Client: The target is the flagellar secretion chaperone FliS from Actinomycetota: MYAQPQQFYRQQAAQTASPAQLVLMLYNGALAEIARAGRGLAATPVDLEDVNDCLGRAQAIVTELAVTLDHERGGKVAANLAALYDFCIDRLVTANVTKSADGLDDVAQVLVGLRDAWEQACVNTAPVAAVTG

The starting design is a 94-residue minibinder: MEEIVEIAKKILRSGPDEEEKSELWFELFKLYQEYRKTDDPEEKRKIKKKMKEVLRKSPKYGDIFDVDDVPEEEAPELSLKIVGIIQMEFLIKR

The predicted pose of the binder on its target:
């Protein structure tokens, strides 16, 4: 019996995704919403409601990343990450208020860098085939 | 490649203290961002050299491996692995 491979991988990833893989998904999700918002801002006519929803979701995702920081353990690293996330949130809010794509590239560049580092850590610390993850 | 990852993990687990890890993270992340933003091959070489200089300044790394033996072309990948491991080590443990 053959399970469909793509469906199997998706189901298993959702059920056994490590906390690190969930963070990677958040980075990728925020980047996707920012890219969609950028396309929406370039459209004629601009779909302002869709842009608002995309930037709102991106802001919510970055806020979740910021809230999960362990400042007690992370010290200055957590403080530096918090400052980067605050920068991103400020630029996302400003873009939404002004309905301008200015600043979205800056947010994307920060998030790509953090995502790249996280992705490398996920691959190289690829899980112990944990029974439960 | 696998040896570099294991060396990075060992350094970060048993070597630098919290302040040294924070400084390392900050410097390498900024250099990685600069590396990504430039298309000029000469600027990329200068940035890769700076990445190795950051790693060389820590005495603890000299005891584990010779940074000068790391090819410049691998410096961005090593830098990114170190940045990512630091992020994961301090931000996920419960």
């Amino acid at each position: 019996m053959y399970a469909q491979p793509q469906q199997f991988y998706r189901q298993q990833a959702a059920q056994t995704a490590s906390p690190a893989q969930l963070v990677l998904m958040l980075y990728n999700g925020a980047l996707a919403e920012i890219a969609r918002a950028g396309r929406g801002l370039a459209a004629t006519p601009v779909d302002l409601e869709d842009v608002n929803d995309c930037l709102g979701r991106a802001q919510a995702i970055v806020t979740e990343l910021a809230v999960t920081l362990d400042h007690e353990r992370g010290g200055k690293v957590a403080a530096n990450l918090a400052a980067l996330y605050d920068f991103c949130i400020d630029r996302l809010v400003t873009a939404n208020v002004t309905k301008s794509a200015d600043g979205l590239d800056d947010v994307a560049q920060v998030l790509v860098g953090l995502r790249d580092a996280w992705e490398q850590a996920c691959v190289n610390t690829a899980p112990v085939a944990a029974v439960t993850g | 490649m696998e040896e570099i990852v294991e060396i990075a993990k060992k350094i970060l687990r048993s070597g630098p203290d919290e302040e040294e890890k924070s400084e390392l993270w900050f410097e390498l992340f900024k250099l990685y961002q600069e590396y990504r933003k430039t298309d000029d091959p000469e600027e990329k070489r200068k940035i890769k050299k700076k990445m190795k200089e950051v790693l060389r300044k820590s005495p603890k790394y000299g005891d584990i491996f010779d940074v000068d033996d790391v090819p410049e072309e691998e410096a961005p990948e090593l830098s990114l692995k170190i940045v990512g491991i630091i992020q994961m080590e301090f931000l996920i443990k419960r």

How does it sit?

Consultant: Mainly on its second and fifth helices. From the second, Trp25 and Phe29 cover a hydrophobic patch including the target's Leu81, Leu84 and Leu114. The fifth lies along target Ala117, Trp118 and Gln120, ending near the target loop around Arg73. These structures and the binding effects that follow are computed, not measured.

Client: What happens to binding with isoleucine in place of Glu18?

Consultant: It likely stays put. This second-helix glutamate only grazes target Arg73 and Gly74, and isoleucine merely brushes Arg73. The starting design remains the running best.

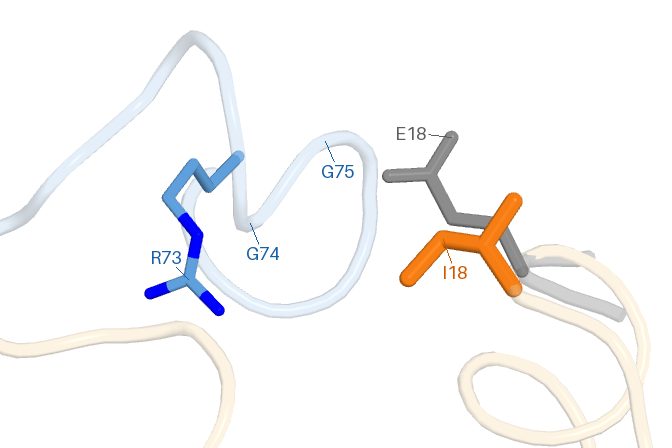
Isoleucine in place of Glu18 near target Arg73, Gly74 and Gly75, with the old side chain gray, the new orange and target residues blue. The close-ups each come from a single predicted structure, whose polar contacts are dashed; a bond that most other predictions lack is treated as absent in the text.

Client: Tell me what methionine in place of Glu77 does to affinity.

Consultant: It raises predicted affinity. On the fifth helix, glutamate hardly reaches target Gln120, whereas flexible, nonpolar methionine rests against it. The binder's Lys93 also gains contacts with target Val67 and Asp70. This candidate becomes the running best.

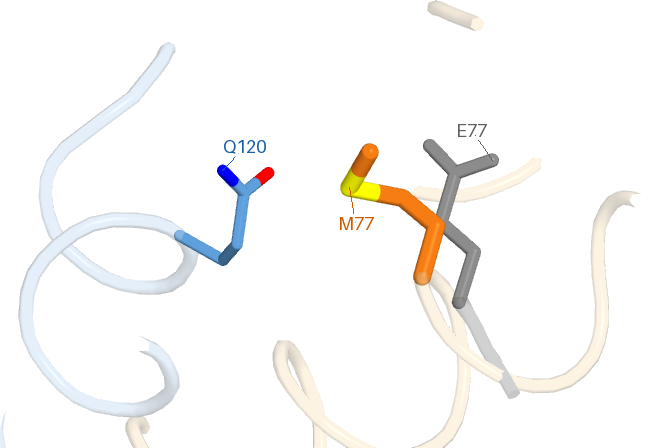
Methionine in place of Glu77, beside target Gln120.

Client: Rank leucine in place of Trp25 against the running best: which binds more strongly?

Consultant: The running best, by a wide predicted margin. Tryptophan spreads across target Val77, Asn80 and Leu81. The candidate has no reliable pose, so I can only infer that leucine is too small to replace that broad ring.

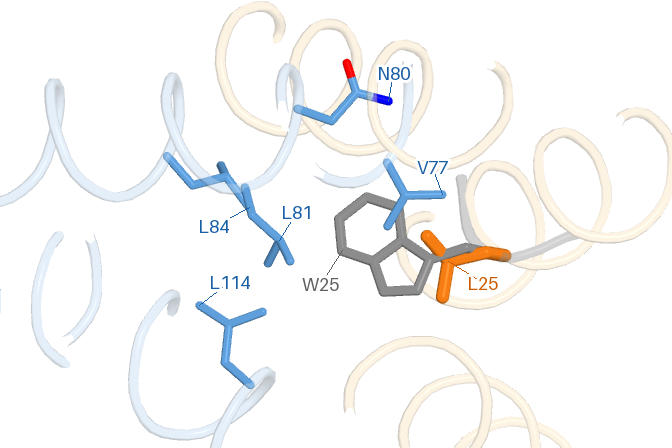
Leucine in place of Trp25, laid onto the earlier pose near target Val77, Asn80 and Leu81.

Client: Your verdict on aspartate in place of Glu23: help, hindrance or neither?

Consultant: A predicted hindrance. Neither side chain keeps steady contact with the target from this second-helix position. The binder's Lys93 loses its hydrogen bond to the backbone of target Val67, but nothing local explains the decline.

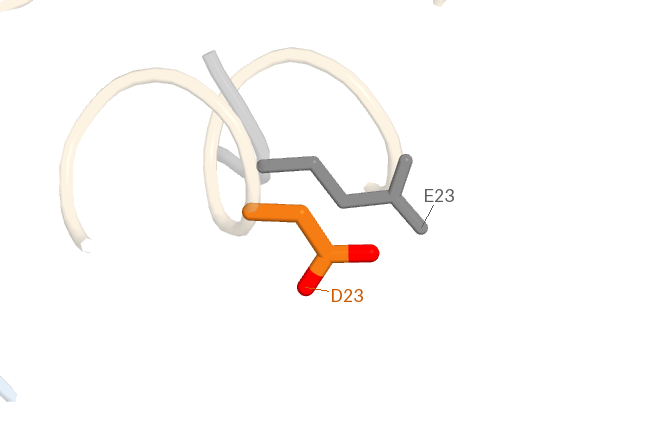
Aspartate in place of Glu23, with no target residue close enough to draw.

Client: What happens when the binder carries methionine in place of Gln87, glycine in place of Leu91 and valine in place of Ile92?

Consultant: Binding probably improves, and all three edits carry forward. On the fifth helix, Met87 keeps glutamine's contact with target Trp118 and adds Leu81 and Leu114, suitably nonpolar partners. Gly91 trades packing against target Leu69 and Trp118 for a hydrogen bond between its backbone and that of target Asp70. In the binder's tail, Val92 retains target Trp118 and exchanges Pro19 and Ala20 for Val23, while binder Lys93 now pairs with the backbone of target Thr68. This candidate alone cannot apportion the credit.

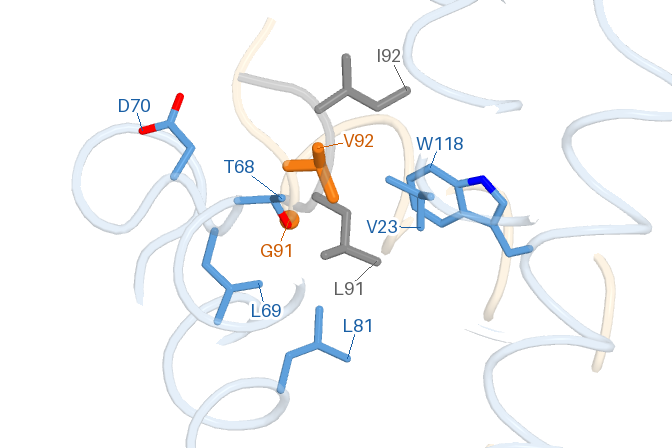
Glycine in place of Leu91 and valine in place of Ile92, with the old binder laid onto the new pose near target Val23, Asp70 and Trp118.

Client: How does tyrosine in place of Met87 fare against the running best?

Consultant: It is predicted to fare far worse. Tyrosine keeps target Leu81 and Trp118 and adds hydrogen bonds to target Tyr27 and Tyr85, but loses Leu114. Those bonds apparently cannot compensate for putting a rigid ring where a flexible chain fits.

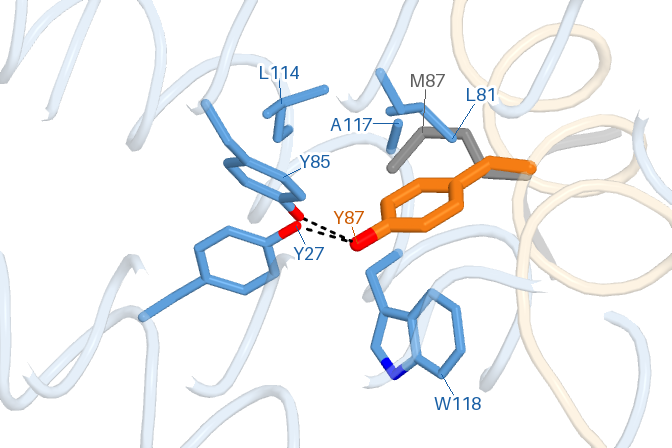
Tyrosine in place of Met87, among target Tyr27, Leu81, Tyr85, Leu114 and Trp118.

Client: What happens to binding with arginine in place of Lys37?

Consultant: It likely stays put. The second-helix lysine skims target Gln109; arginine settles against it and forms a salt bridge with target Asp105. Water may compete well for those charges. Lysine stays.

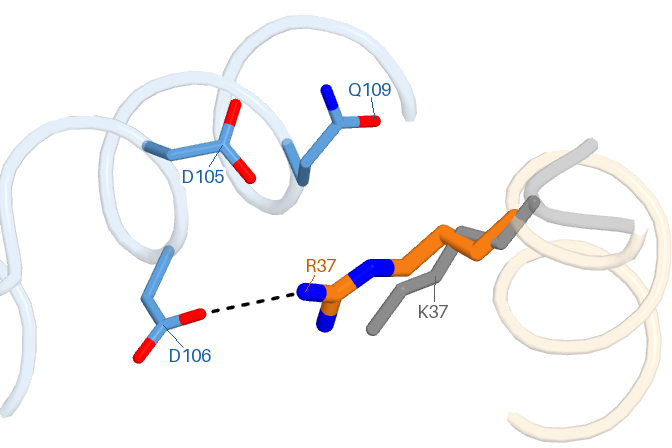
Arginine in place of Lys37, near target Asp105, Asp106 and Gln109.

Client: Tell me what serine in place of Trp25, phenylalanine in place of Gly91 and glutamate in place of Arg94 do to affinity.

Consultant: They lower predicted affinity sharply. Serine gives up tryptophan's hold on target Asn80, Leu81 and Leu84. Phenylalanine reaches a cluster including target Leu69, Tyr85 and Trp118, but the backbone bonds to target Asp70 and Thr68 disappear. At the binder's tip, glutamate removes a positive charge near target Arg73 without finding a steady partner. Losing tryptophan plausibly matters, though the edits' effects are entangled.

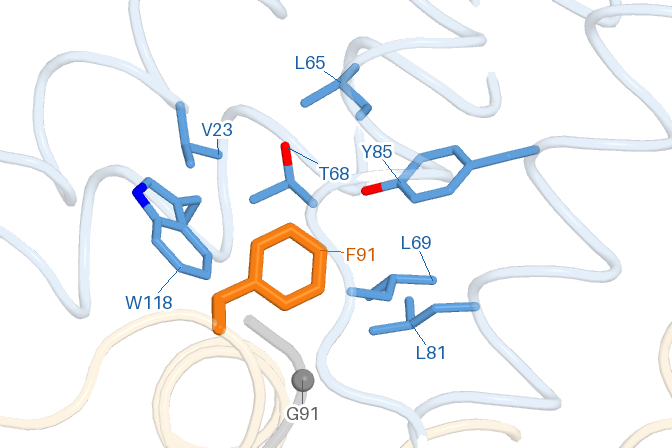
Phenylalanine in place of Gly91, among target Val23, Leu69, Leu81, Tyr85 and Trp118.

Client: Which binds more strongly, the running best or the candidate with threonine in place of Val83?

Consultant: The running best, as modelled. Both side chains sit against target Ala117 from the fifth helix, but threonine brings a hydroxyl to a nonpolar contact, which may be the cost. Binder Arg36 also loses its bond to the backbone of target Gln109.

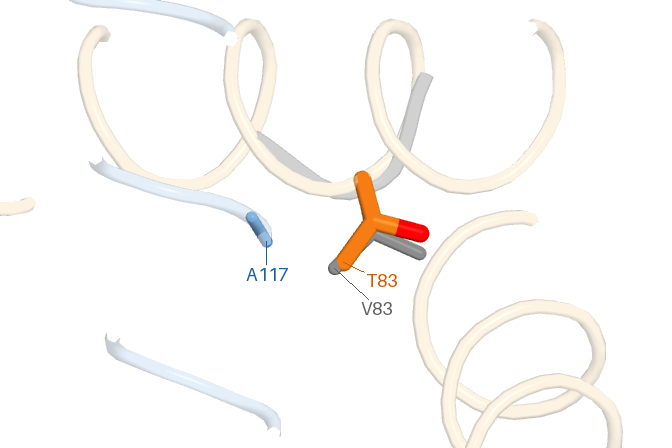
Threonine in place of Val83, beside target Ala117.

Client: Your verdict on valine in place of Phe29, alanine in place of Phe90 and aspartate in place of Gly91?

Consultant: A large predicted hindrance. In the running best, Phe29 covers target Leu84, Gly113 and Leu114, while Phe90 and Gly91 make backbone bonds to target Gly74 and Asp70. The candidate cannot be placed with confidence. Removing two rings and adding a charge could each hurt, but no single edit can be blamed.

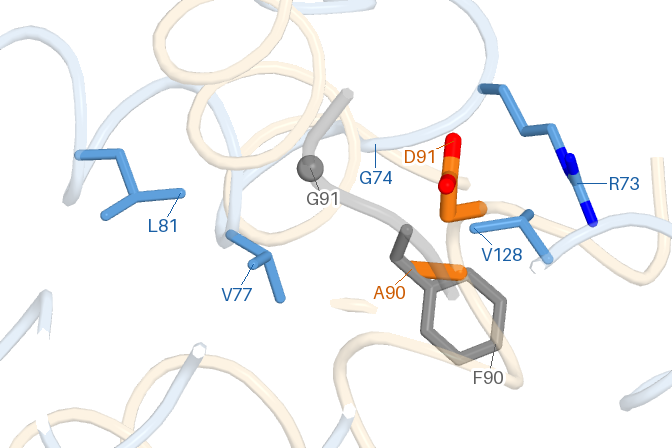
Alanine in place of Phe90 and aspartate in place of Gly91, laid onto the earlier pose near target Arg73, Gly74, Val77 and Leu81.

Client: What happens when the present running best carries isoleucine in place of Glu18?

Consultant: Binding probably improves, and the edit is kept. Glutamate here bonds to the backbone of target Gly75; isoleucine instead lightly touches target Arg73, Gly74 and Val77, and binder Ser22 gains contact with that valine. Such light contacts hardly explain the gain, but the same edit is neutral in the starting design, so the surrounding sequence seems to matter.

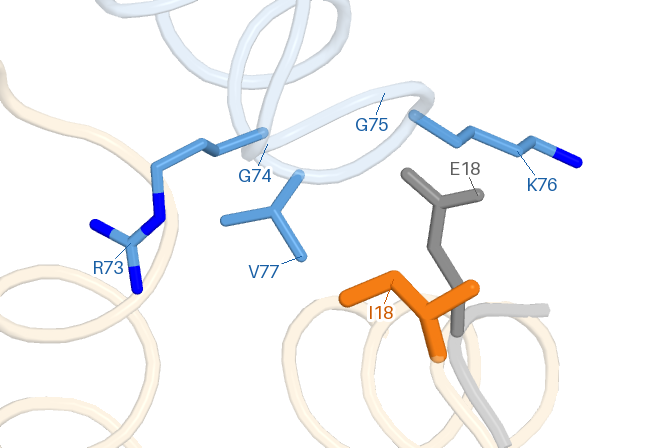
Isoleucine in place of Glu18, near target Arg73, Gly74, Gly75 and Val77.

Client: How does isoleucine in place of Lys93 fare?

Consultant: Worse, by prediction. This tail lysine lies along target Thr68, Leu69 and Asp70, pairing backbones with Thr68. Isoleucine moves to target Pro19 and Val23, suggesting that it draws the tail out of that pairing.

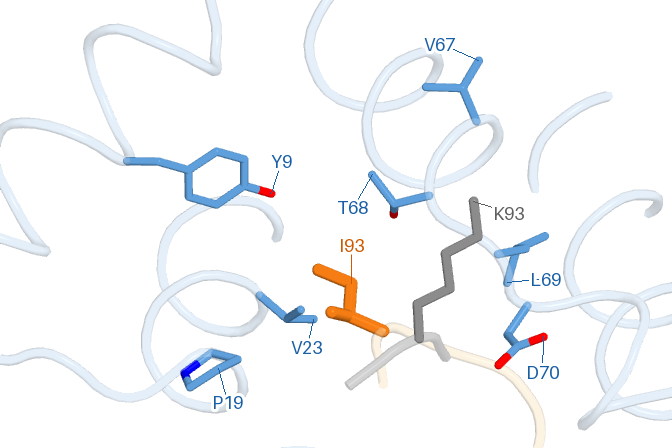
Isoleucine in place of Lys93, with target Pro19, Val23, Thr68, Leu69 and Asp70.

Client: What happens to binding now with aspartate in place of Glu23?

Consultant: It likely stays put. Again neither residue has a steady target partner, although binder Ile18 gains packing against target Val77. The earlier penalty does not recur, but glutamate stays.

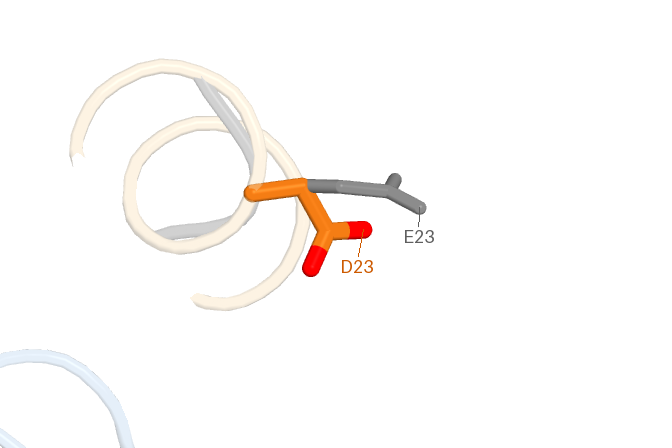
Aspartate in place of Glu23, with no target residue near enough to show.

Client: Tell me what glycine in place of Ser22 does to affinity.

Consultant: It raises computed affinity, giving a new running best. Serine touches target Lys76 and Val77 and hydrogen-bonds to Asn80; glycine bonds to that asparagine through its backbone. Binder Ile18 now packs against target Gly74 and Val77, and binder Glu23 against target Lys76. Removing the side chain may let the second helix settle closer.

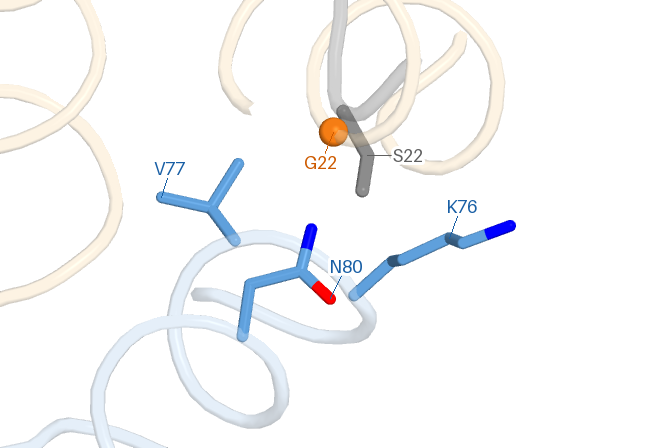
Glycine in place of Ser22, near target Lys76, Val77 and Asn80.

Client: Rank phenylalanine in place of Arg36 against the running best.

Consultant: They look equivalent in the predictions. This second-helix arginine hydrogen-bonds to target Gln109 and leans on Val112, while phenylalanine makes no lasting contact. Binder Gln33 gains contacts with target Gln109, perhaps compensating. Arginine stays.

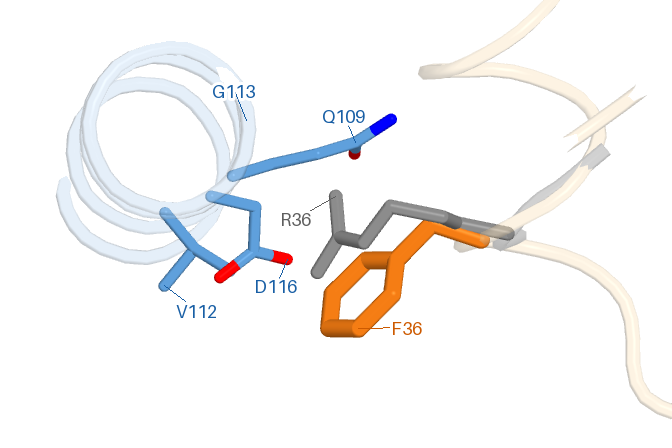
Phenylalanine in place of Arg36, near target Gln109, Val112 and Asp116.

Client: Is tyrosine in place of Ile85 a help, a hindrance or neither?

Consultant: Neither, really, as modelled. Isoleucine scarcely reaches target Ala121 from the fifth helix, while tyrosine lies across Ala121, Asn124 and Thr125. Covering more of this surface seems to add little, and the edit is dropped.

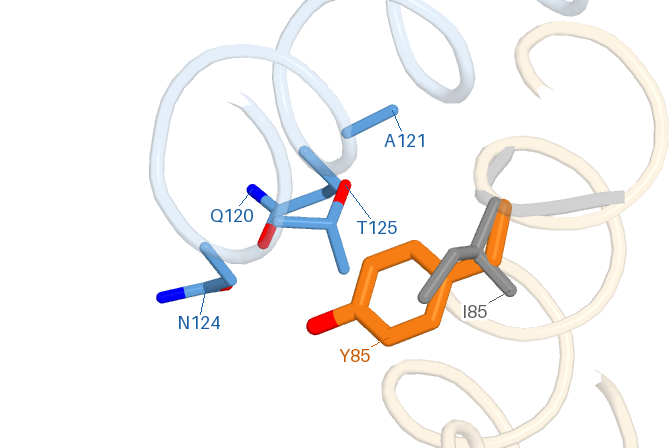
Tyrosine in place of Ile85, near target Ala121, Asn124 and Thr125.

Client: What happens when the binder carries leucine in place of Gly91?

Consultant: Binding probably deteriorates. The restored leucine packs against target Leu69, Leu81 and Trp118, but the backbone bond to target Asp70 goes, as does the one between binder Lys93 and target Thr68. This isolates glycine's contribution and suggests that backbone pairing is worth more here than hydrophobic bulk.

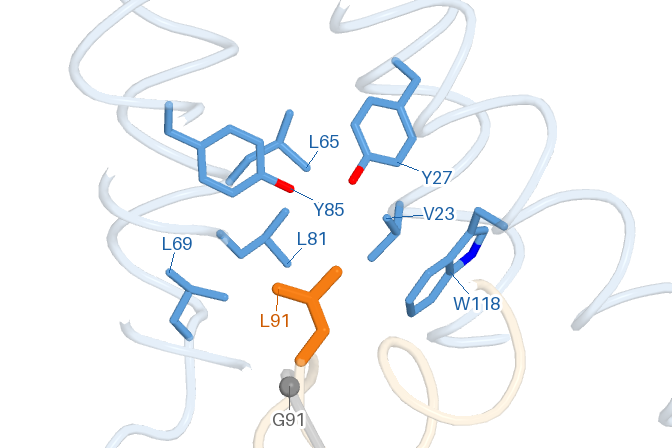
Leucine in place of Gly91, among target Leu69, Leu81 and Trp118.

Client: How does tryptophan in place of Phe29 fare?

Consultant: It is expected to fare worse. The larger ring keeps target Leu84 and Leu114 but swaps Gly113 for Val110, and binder Tyr32 loses its hydrogen bond to target Asp116. The extra bulk may disturb the neighboring fit.

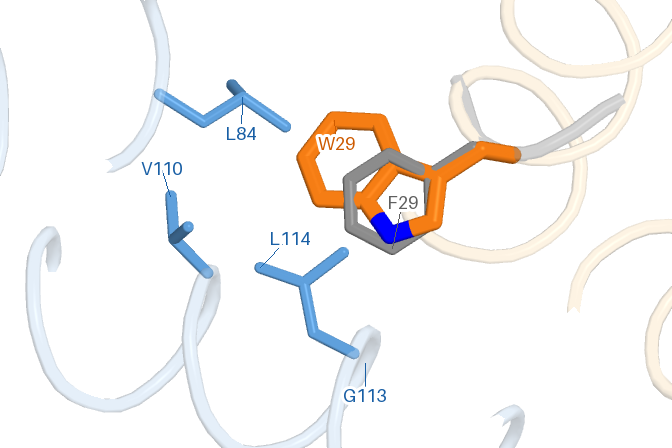
Tryptophan in place of Phe29, among target Leu84, Val110, Gly113 and Leu114.

Client: What happens to binding with aspartate in place of Glu89?

Consultant: It likely goes down. This fifth-helix glutamate holds target Arg73 through a salt bridge and a backbone hydrogen bond. Aspartate has the same charge but hardly touches it, presumably because it is one carbon shorter.

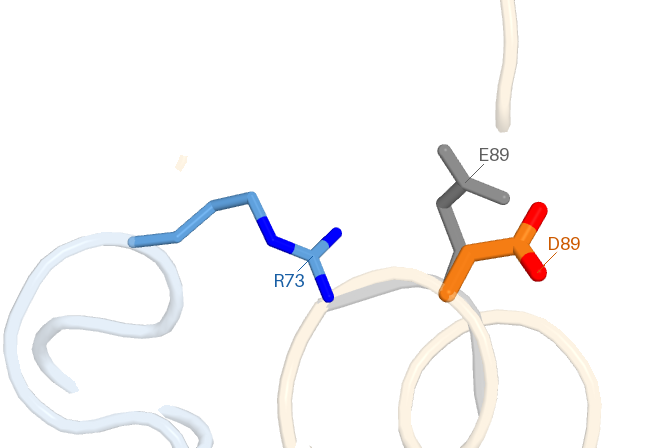
Aspartate in place of Glu89, beside target Arg73.

Client: Which design comes out best overall?

Consultant: The one carrying Ile18, Gly22, Met77, Met87, Gly91 and Val92. It is predicted to bind far better than the start, with a confidently modelled interface. Its sequence is: MEEIVEIAKKILRSGPDIEEKGELWFELFKLYQEYRKTDDPEEKRKIKKKMKEVLRKSPKYGDIFDVDDVPEEEAPMLSLKIVGIIMMEFGVKR

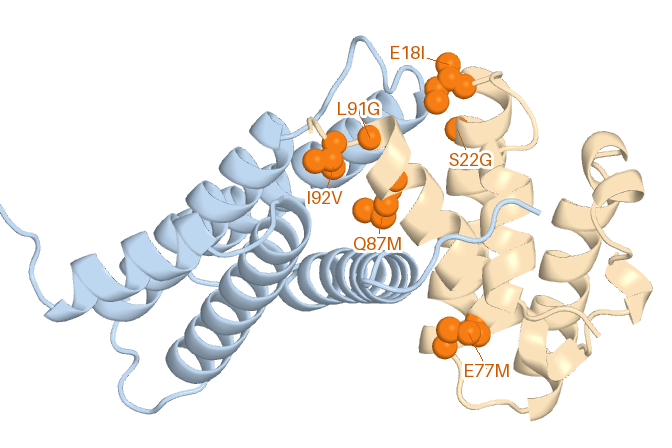
The whole final complex, with the target pale blue, the binder pale orange and side chains that differ from the start as orange spheres.

Client: What does this target want from a binder?

Consultant: The predictions favor nonpolar side chains of well-matched size. Binder Trp25 and Phe29 cover the target's Leu81, Leu84 and Leu114 patch, flexible Met87 reaches target Trp118, Val83 meets target Ala117, and Met77 rests on target Gln120. They also favor close backbone approach, with binder Gly22 beside target Asn80 and binder Gly91 and Lys93 paired with target Asp70 and Thr68. Binder Glu89 supplies an acid long enough to reach target Arg73, while the benefit of Ile18 depends on its context.

They argue against shrinking the binder's Trp25, enlarging Phe29, making Val83 polar, shortening Glu89, putting tyrosine at 87, or trading backbone pairing for hydrophobic contacts at 91 and 93. Extra contacts from binder positions 37 and 85 bring no predicted gain, so the predictions favor preserving the central fit over simply touching more of the target.